The target was endoribonuclease L-PSP from Bacillota, possibly a single domain of it. Its site comprised two helices and their adjoining loops.

Target sequence: MSIRIISTVKAPGAVGPYSQAVKAGDFLFASGQLGINPATGKLPDGAAAQAEQSLKNVGAILQDAGVSYDDVVKTTVYLSNMNDFGAVNAVYASFFKKTLPARSCVEIGKLPMNGDVEVEVVAYCK

Starting antibody Fv: VH: QVQLVQSGAEVKKPGASVKVSCKASGYSVTNTLIHWVRQAPGQGLEWMGYINFGSGETKYNEKFKGKATMTSDTSASTAYMELSSLRSDDTAVYYCARQNIFETKLDYWGQGTTVTVSS VL: DIVMTQSPSTLSASVGDRVTITCKASQSIRFLLAWYQQKPGKAPKLLISDANKLQSGVPSRFSGSGSGTEFTLTISSLQPDDFATYFCQQSYSSPLTFGQGTKLEIK

Computed backbone of the complex, before any changes:
């Protein structure tokens, strides 16, 4: 079994002891993506904008690994406030149209940088 | 039948306060937000903030922090908005509007409450 | 704040006309835009959500299109009941903001 580290400049760089993603066997495990704009290093204002940027960052990681949103089998959506679910879900739906991944969505105490949204994915790389 | 019924018109003097009510019926208020939107005479619509009906959690438009206080009473299915330190430019119609937290739309609106502030 | 600018401010039209109202956002709001109809003395009524999703009970002559920064509300054949003021509203970023309104008047 091989383990391959995924790293791309088109998503926010790892700023601690973690990888942007790890491919283990046939599965890609991507780190949770805040809505950080990789060019500015900043979060945009609002949960919908952060969800969009988070999912774009996920897309950059998937592309570097040679897969797409259609290969994602599991998502976990972390929200600082469940009242933002509607806006976040509307944006989310625009990225996952063919294969709908299994999904968890939870409200949590606090995200890094006081973020509104973080999205974590697992993809199947066959 | 989803319905939001607001309290009646109010006439106040500058410096006073007013508390507007919004009673919800015909649906479960859990997992819903009540938004407050104002419309000054002859003007457009201005979002003031929301309250989560069940949890009491609020989010305010920064413009109205310190002016508006939103509360809810889940057992009475009623949301409230209190405006403090009223000024003549607070004269407006105040609407409540419902959002299911799983959606983005404001699908049902109260009939509006006219608040007139005059000396 | 995201500024929503509608055009025209006033539109005169006759029954049977096709009318188009536009709404421009100061930055991308993707598709998170709603259209409302308001008649004098009444609360706004939701017509369209998410740019193009027609609400239940709204006549099919109403349609919405657009994404990003530019959006259109179209009434394909104007009826007497359609003379009102129309507002767009974005739900992409807090604070939620409305366009200034377009008054649709009988010619």
């Amino acid at each position: 079994m091989s383990i391959r580290i995924i790293s791309t400049v088109k998503a926010p760089g790892a700023v601690g002891p973690y990888s942007q993603a790890v491919k283990a066997g046939d599965f890609l495990f991507a780190s949770g993506q805040l809505g950080i704009n990789p060019a500015t290093g900043k979060l945009p204002d609002g949960a919908a904008a952060q969800a969009e940027q988070s999912l774009k960052n996920v897309g950059a990681i998937l592309q570097d690994a040679g897969v797409s949103y259609d290969d994602v089998v599991k998502t976990t959506v972390y929200l600082s406030n469940m009242n933002d679910f509607g806006a976040v879900n509307a944006v989310y739906a625009s990225f996952f149209k063919k294969t709908l991944p299994a999904r968890s969505c939870v409200e949590i105490g606090k995200l890094p940088m006081n973020g509104d949204v973080e999205v974590e994915v697992v993809a199947y790389c066959k | 039948q989803v319905q939001l019924v607001q309290s009646g018109a109010e006439v106040k003097k500058p410096g006073a306060s007013v508390k507007v009510s919004c009673k919800a019926s015909g649906y479960s208020v859990t997992n819903t937000l009540i938004h407050w939107v104002r419309q000054a005479p002859g003007q457009g619509l201005e979002w003031m903030g929301y309250i989560n009906f069940g949890s009491g959690e609020t989010k305010y438009n920064e413009k109205f922090k310190g002016k508006a206080t939103m509360t809810s009473d889940t057992s009475a299915s009623t949301a409230y908005m209190e405006l403090s330190s009223l000024r003549s430019d607070d004269t407006a119609v105040y609407y409540c509007a419902r959002q299911n937290i799983f959606e983005t739309k404001l699908d049902y609106w109260g009939q509006g409450t006219t608040v007139t502030v005059s000396s | 704040d995201i500024v929503m600018t509608q055009s025209p401010s006033t539109l005169s039209a006759s029954v049977g006309d096709r009318v188009t109202i536009t709404c421009k956002a100061s930055q991308s709001i993707r598709f998170l835009l709603a259209w409302y109809q308001q008649k004098p003395g009444k609360a706004p009524k939701l017509l369209i959500s998410d740019a193009n999703k027609l609400q239940s009970g709204v006549p099919s002559r109403f349609s919405g299109s657009g994404s990003g920064t530019e959006f259109t509300l179209t009434i394909s054949s104007l009826q007497p009941d359609d003379f009102a003021t129309y507002f767009c509203q974005q739900s992409y970023s807090s604070p939620l903001t409305f366009g200034q309104g377009t008054k649709l008047e009988i010619k």

Binder residues are marked HC (heavy chain) or LC (light chain), and unmarked numbered residues belong to the target. Numbering is sequential along each chain and follows no antibody scheme. All structures and outcomes came from computational prediction, and none was measured.

In the starting model, HC Leu33, HC Tyr50, HC Asn52 and HC Glu57 surrounded Asn83, while CDR-H3 lay along Asn83 to Ala87. The light chain reached Asp45 and both helices.

The first step swapped HC Phe102 to Tyr (CDR-H3) and LC Ser91 to Thr (CDR-L3). The predicted result was an improvement, and both swaps were kept. Either ring rested on Phe85, and either light-chain residue only grazed Ala87, while HC Thr104 lost its packing on Ala87. These contacts did not explain the gain.

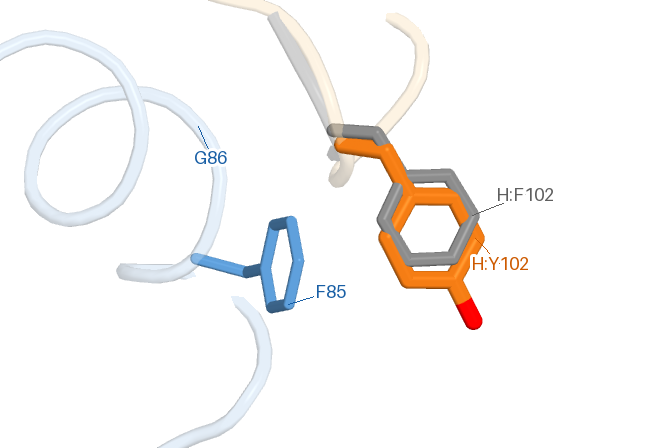
HC Phe102 to Tyr, with the old side chain gray, the new one orange, and target Phe85 and Gly86 blue. The close-ups each come from a single predicted structure, whose polar contacts are dashed; some don't hold up in repeat predictions, and the text doesn't count them.

The next step combined HC Leu33 to Ile (CDR-H1), LC Leu32 to Arg (CDR-L1) and LC Tyr92 to Phe (CDR-L3). In predicted binding, this variant fell far below the running best. It could not be placed reliably, so its contacts were unknown. LC Leu32 had covered Ala87 and Ala90, a nonpolar patch that may accommodate a charge poorly.

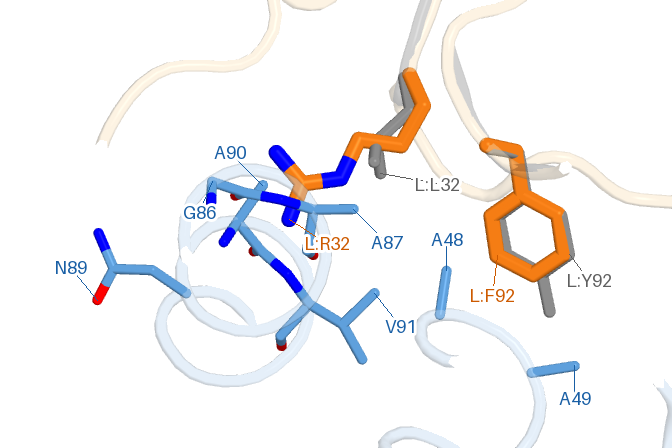
LC Leu32 to Arg and LC Tyr92 to Phe, laid onto the earlier pose near Ala48, Ala49, Ala87 and Ala90.

HC Leu33 to Lys with LC Thr91 to Ser was classed as strongly affinity-reducing in the prediction. No dependable pose emerged. Since the serine had been tolerated in the starting design, the likelier cause was replacing the leucine against Asn83 with a flexible, charged side chain.

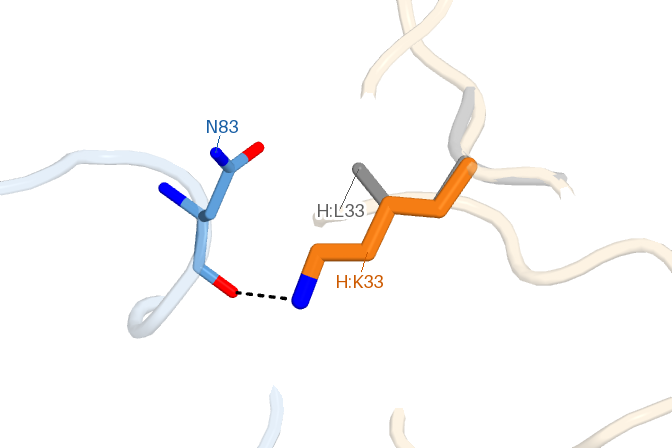
HC Leu33 to Lys beside Asn83.

With LC Arg30 to Leu (CDR-L1), LC Gln55 to His (CDR-L2) and LC Ser93 to Arg (CDR-L3), the binder was predicted to hold the target more firmly, and it became the running best. LC Arg93 packed against Asp45 and formed a salt bridge with it, where the serine by then had no stable contact. LC Leu30 still touched Glu52 but gave up the arginine's salt bridge and its contacts with Val91, Ser94 and Phe95. LC Phe31 gained Val91, LC Tyr92 lost its hydrogen bond to Glu52, and LC His55 lay outside the interface. The new charge pair may have outweighed the losses.

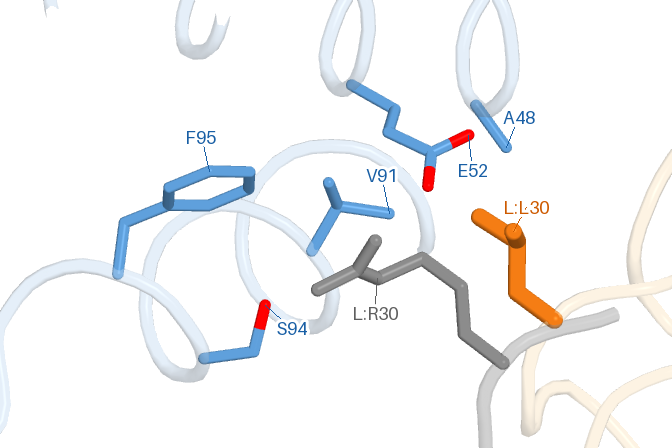
LC Arg30 to Leu near Glu52, Val91, Ser94 and Phe95.

Swapping HC Glu57 to Thr (CDR-H2), LC Leu30 to Tyr and LC Tyr92 to His gave a large predicted setback. The shorter threonine kept a hydrogen bond to Asn83 but not Asn81, the histidine covered Ala48 but not Ala49, and the Asp45 salt bridge disappeared. LC Tyr30 added a hydrogen bond to Glu52 and packing on Ser94 and Phe95, apparently too little to compensate.

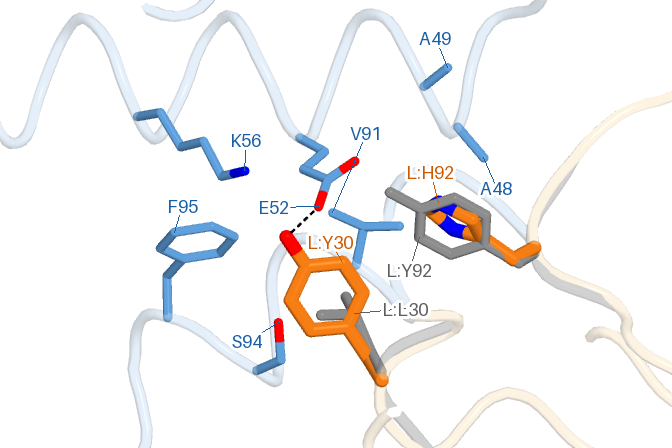
LC Leu30 to Tyr and LC Tyr92 to His near Ala48, Ala49, Glu52 and Phe95, with the old binder laid onto the new pose.

The variant carrying HC Leu33 to Tyr, HC Asn52 to Arg (CDR-H2) and LC Asp50 to Ser (CDR-L2) greatly underperformed the running best in modelled binding. Its placement was uncertain. HC Leu33 had packed against Asn83 and HC Asn52 had hydrogen-bonded to it, so two larger side chains may have crowded that residue. LC Asp50 had only brushed Ala90.

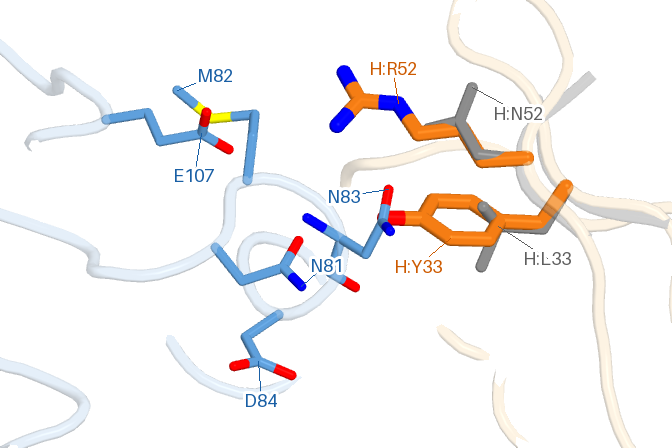
HC Leu33 to Tyr and HC Asn52 to Arg, laid onto the earlier pose near Asn81, Asn83 and Asp84.

HC Leu106 to Met (CDR-H3), LC Tyr92 to Phe and LC Ser94 to Tyr (CDR-L3) were together predicted to enhance affinity, and all were carried forward. LC Phe92 retained the packing on Ala48 and Ala49 while shedding a hydroxyl that no longer bonded to Glu52, which plausibly suited these nonpolar residues. LC Tyr94 just reached Asp84, and the methionine, like the leucine, made no lasting contact. No single swap could be credited.

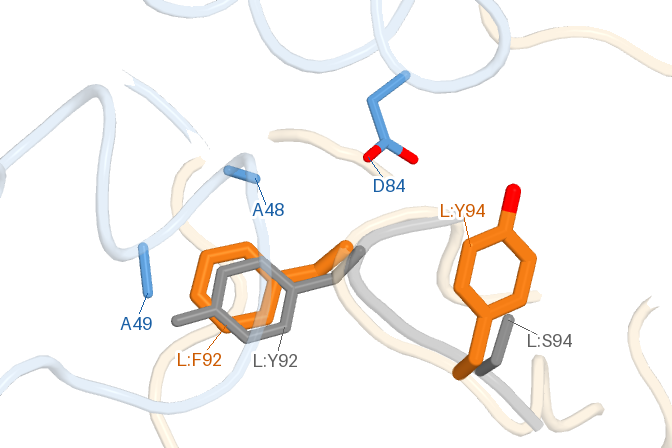
LC Tyr92 to Phe and LC Ser94 to Tyr with Ala48, Ala49 and Asp84.

With HC Tyr102 to Leu, HC Thr104 to Ile (CDR-H3) and LC Phe92 to Ala, the modelled binder held the target less firmly. The leucine kept Phe85, and the isoleucine extended from Gly86 to Ala87. The alanine, however, lost Ala49 and scarcely met Ala48. Removing that ring was a plausible cause, even though LC Leu30 gained contact with Ala48.

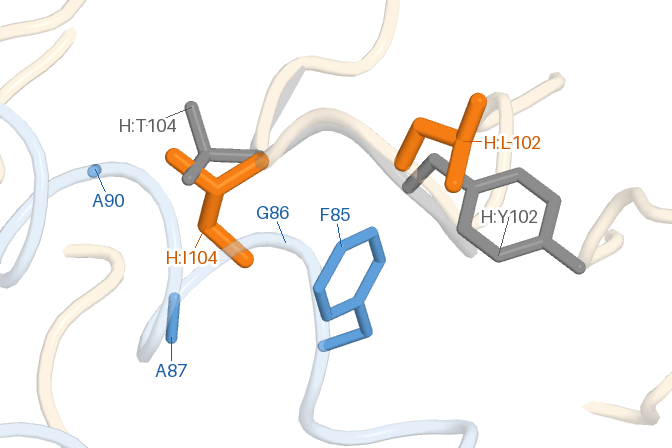
HC Tyr102 to Leu and HC Thr104 to Ile along Phe85, Gly86, Ala87 and Ala90.

HC Ile34 to Thr (CDR-H1), HC Glu57 to Gln and HC Glu103 to Thr (CDR-H3) amounted to a neutral change in the prediction, leaving the running best in place. The glutamine bonded to Asn83 but not Asn81, suggesting that the Asn81 bond and the negative charge were dispensable. As before, HC position 34 stayed off the target and HC position 103 skimmed Gly86.

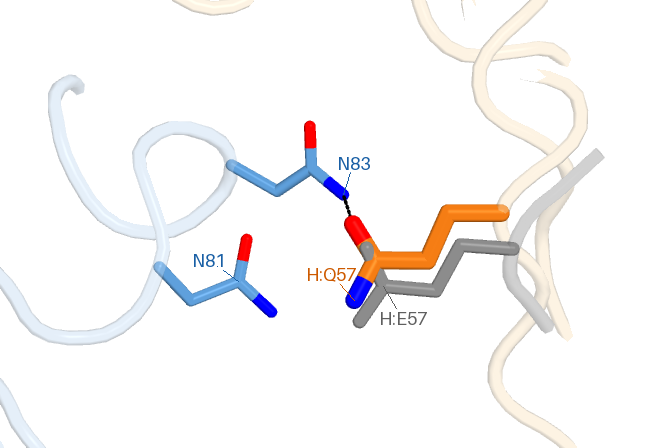
HC Glu57 to Gln beside Asn81 and Asn83.

A step combining HC Tyr102 to Phe, LC Leu30 to Tyr and LC Tyr94 to His left predicted binding far behind the running best. Packing on Phe85 persisted, LC Tyr30 added packing and a hydrogen bond at Ser94, and the faint contact with Asp84 vanished. The contacts did not account for so large a drop.

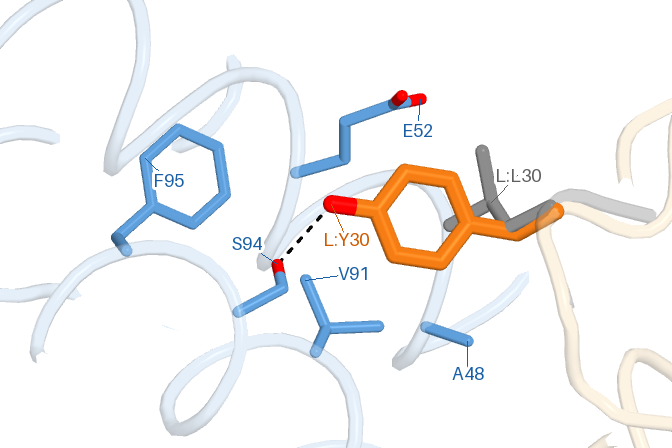
LC Leu30 to Tyr near Glu52, Val91 and Ser94.

HC Leu33 to Thr, HC Glu103 to Asp and LC Tyr94 to Arg were jointly computed to be strongly affinity-reducing. The arginine formed a salt bridge with Asp84, and the aspartate remained marginal at Gly86. The smaller threonine hardly reached Asn83, so lost packing there may have cost more than the salt bridge supplied.

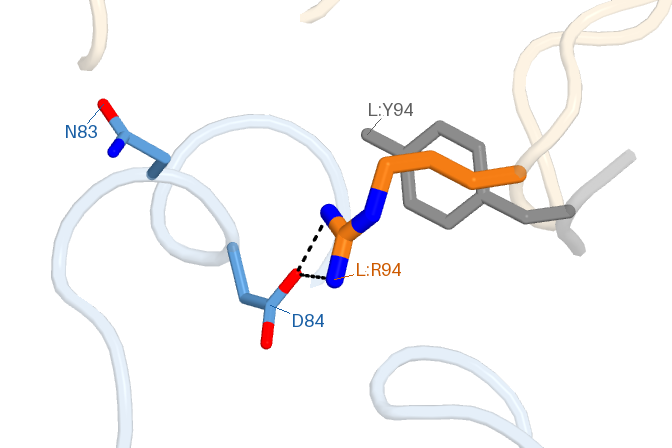
LC Tyr94 to Arg beside Asn83 and Asp84.

With LC Asp50 to Trp, LC Thr91 to Phe and LC Phe92 to Gln, the binder was expected to hold the target much less firmly. The tryptophan settled against Ala90 and HC Thr104 regained Ala87, which LC Phe91 only grazed. The glutamine kept Ala48 but lost Ala49, consistent with the alanine pair preferring a broad, nonpolar ring.

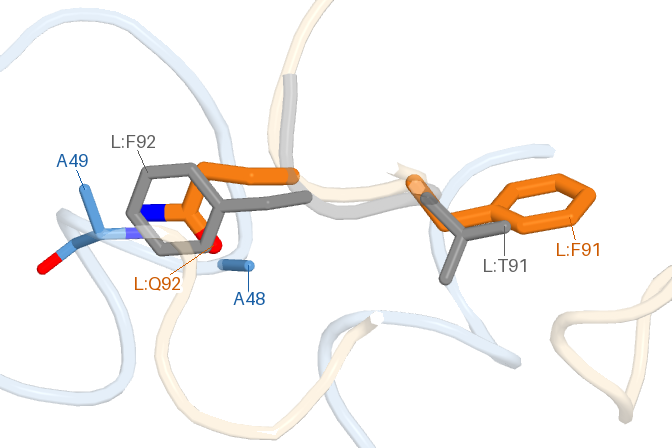
LC Phe92 to Gln and LC Thr91 to Phe with Ala48 and Ala49.

The next step made the swaps HC Leu33 to Tyr, HC Ile101 to Tyr (CDR-H3) and LC Arg93 to Met. The prediction was a severe setback, with no trustworthy pose. HC Ile101 had packed on Met82 and Asn83 and shared a backbone hydrogen bond with Gly86. Two added rings may have disrupted that fit, and neutral methionine could not supply the Asp45 salt bridge.

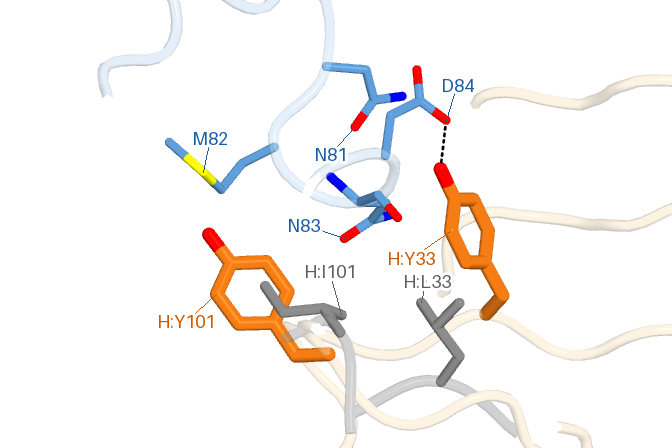
HC Ile101 to Tyr and HC Leu33 to Tyr around Asn81, Met82, Asn83 and Asp84.

The variant with LC Leu30 to Phe and LC Asp50 to Ile fell well short of the running best in predicted binding, a large decline. The ring added Ser94 and Phe95 to the leucine's contacts with Glu52 and Val91, while the isoleucine remained peripheral at Ala90. The contacts left the loss unexplained, although it echoed both variants with tyrosine at LC position 30.

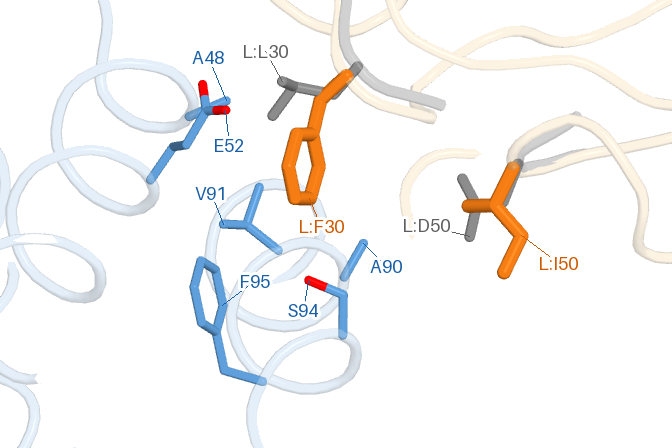
LC Leu30 to Phe and LC Asp50 to Ile near Glu52, Ala90, Val91, Ser94 and Phe95.

HC Leu33 to Asn with HC Ile101 to Val was predicted to reduce affinity sharply. The valine preserved the backbone bond to Gly86 but lost the packing on Met82 and Asn83, and the asparagine made no stable contact. HC Asn52 also lost its bond to Asn83, and LC Arg93 its packing on Asp45. The swaps appeared to loosen the enclosure of Asn83, despite a new backbone hydrogen bond between HC Tyr102 and Asn89.

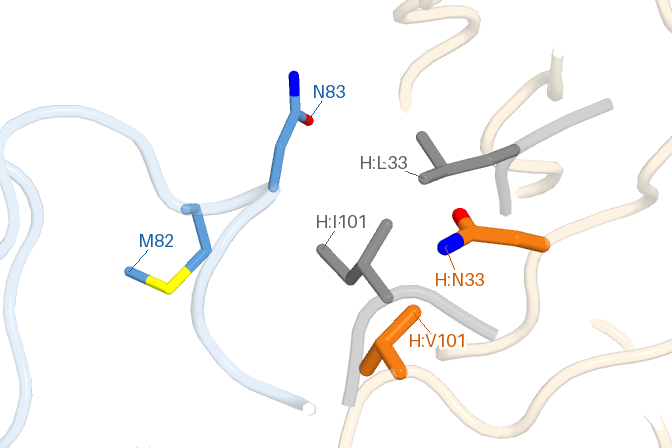
HC Ile101 to Val and HC Leu33 to Asn beside Met82 and Asn83.

With HC Glu57 to Arg, LC Phe31 to Leu (CDR-L1) and LC Tyr94 to Arg, the modelled hold on the target weakened. The arginines formed salt bridges with Glu107 and Asp84, respectively. However, HC Arg57 bonded to Asn81 and no longer to Asn83, and LC Leu31 lost the ring's packing on Ala90 and Ser94. Either loss may have offset the added charge pairs.

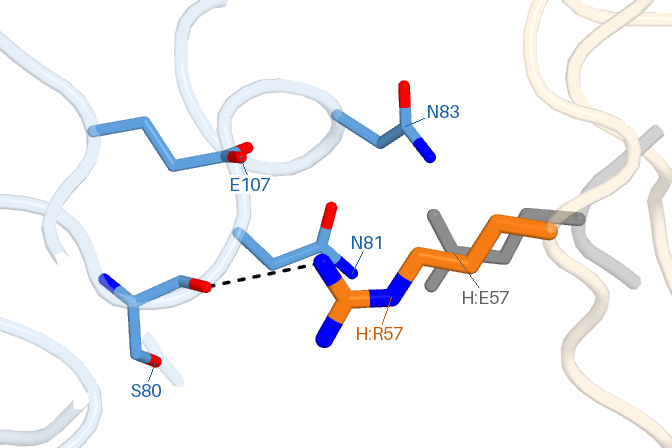
HC Glu57 to Arg near Ser80, Asn81, Asn83 and Glu107.

The best design overall came from the seventh step and was predicted to bind far better than the start. It carried HC Tyr102, HC Met106, LC Leu30, LC His55, LC Thr91, LC Phe92, LC Arg93 and LC Tyr94.

Final sequence: VH: QVQLVQSGAEVKKPGASVKVSCKASGYSVTNTLIHWVRQAPGQGLEWMGYINFGSGETKYNEKFKGKATMTSDTSASTAYMELSSLRSDDTAVYYCARQNIYETKMDYWGQGTTVTVSS VL: DIVMTQSPSTLSASVGDRVTITCKASQSILFLLAWYQQKPGKAPKLLISDANKLHSGVPSRFSGSGSGTEFTLTISSLQPDDFATYFCQQTFRYPLTFGQGTKLEIK

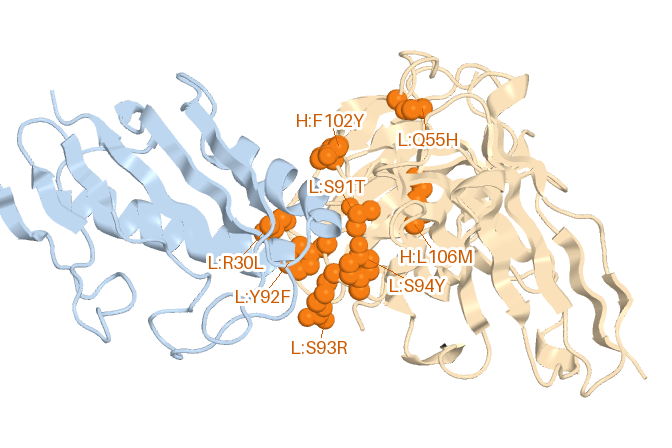
The final complex, with the target pale blue, the binder pale orange and side chains that differ from the start as orange spheres.

Because swaps were made in groups, preferences at single positions remained inferences. The predictions favored a close fit around Asn83, with aliphatic HC Leu33 and HC Ile101, aromatic HC Tyr50, and hydrogen-bonding side chains at HC positions 52 and 57. Next to these, HC Tyr102 covered Phe85 and HC Thr104 covered Gly86. On the light chain, they favored phenyl rings at position 92 over Ala48 and Ala49 and at position 31 over Ala90 and Ser94, leucine at position 30, and arginine at position 93 opposite Asp45. They disfavored designs that replaced HC Leu33, resized HC Ile101, put an aromatic residue at LC position 30, or put Ala, His or Gln at LC position 92. Extra salt bridges to Asp84 or Glu107 did not rescue predicted binding when packing was lost elsewhere.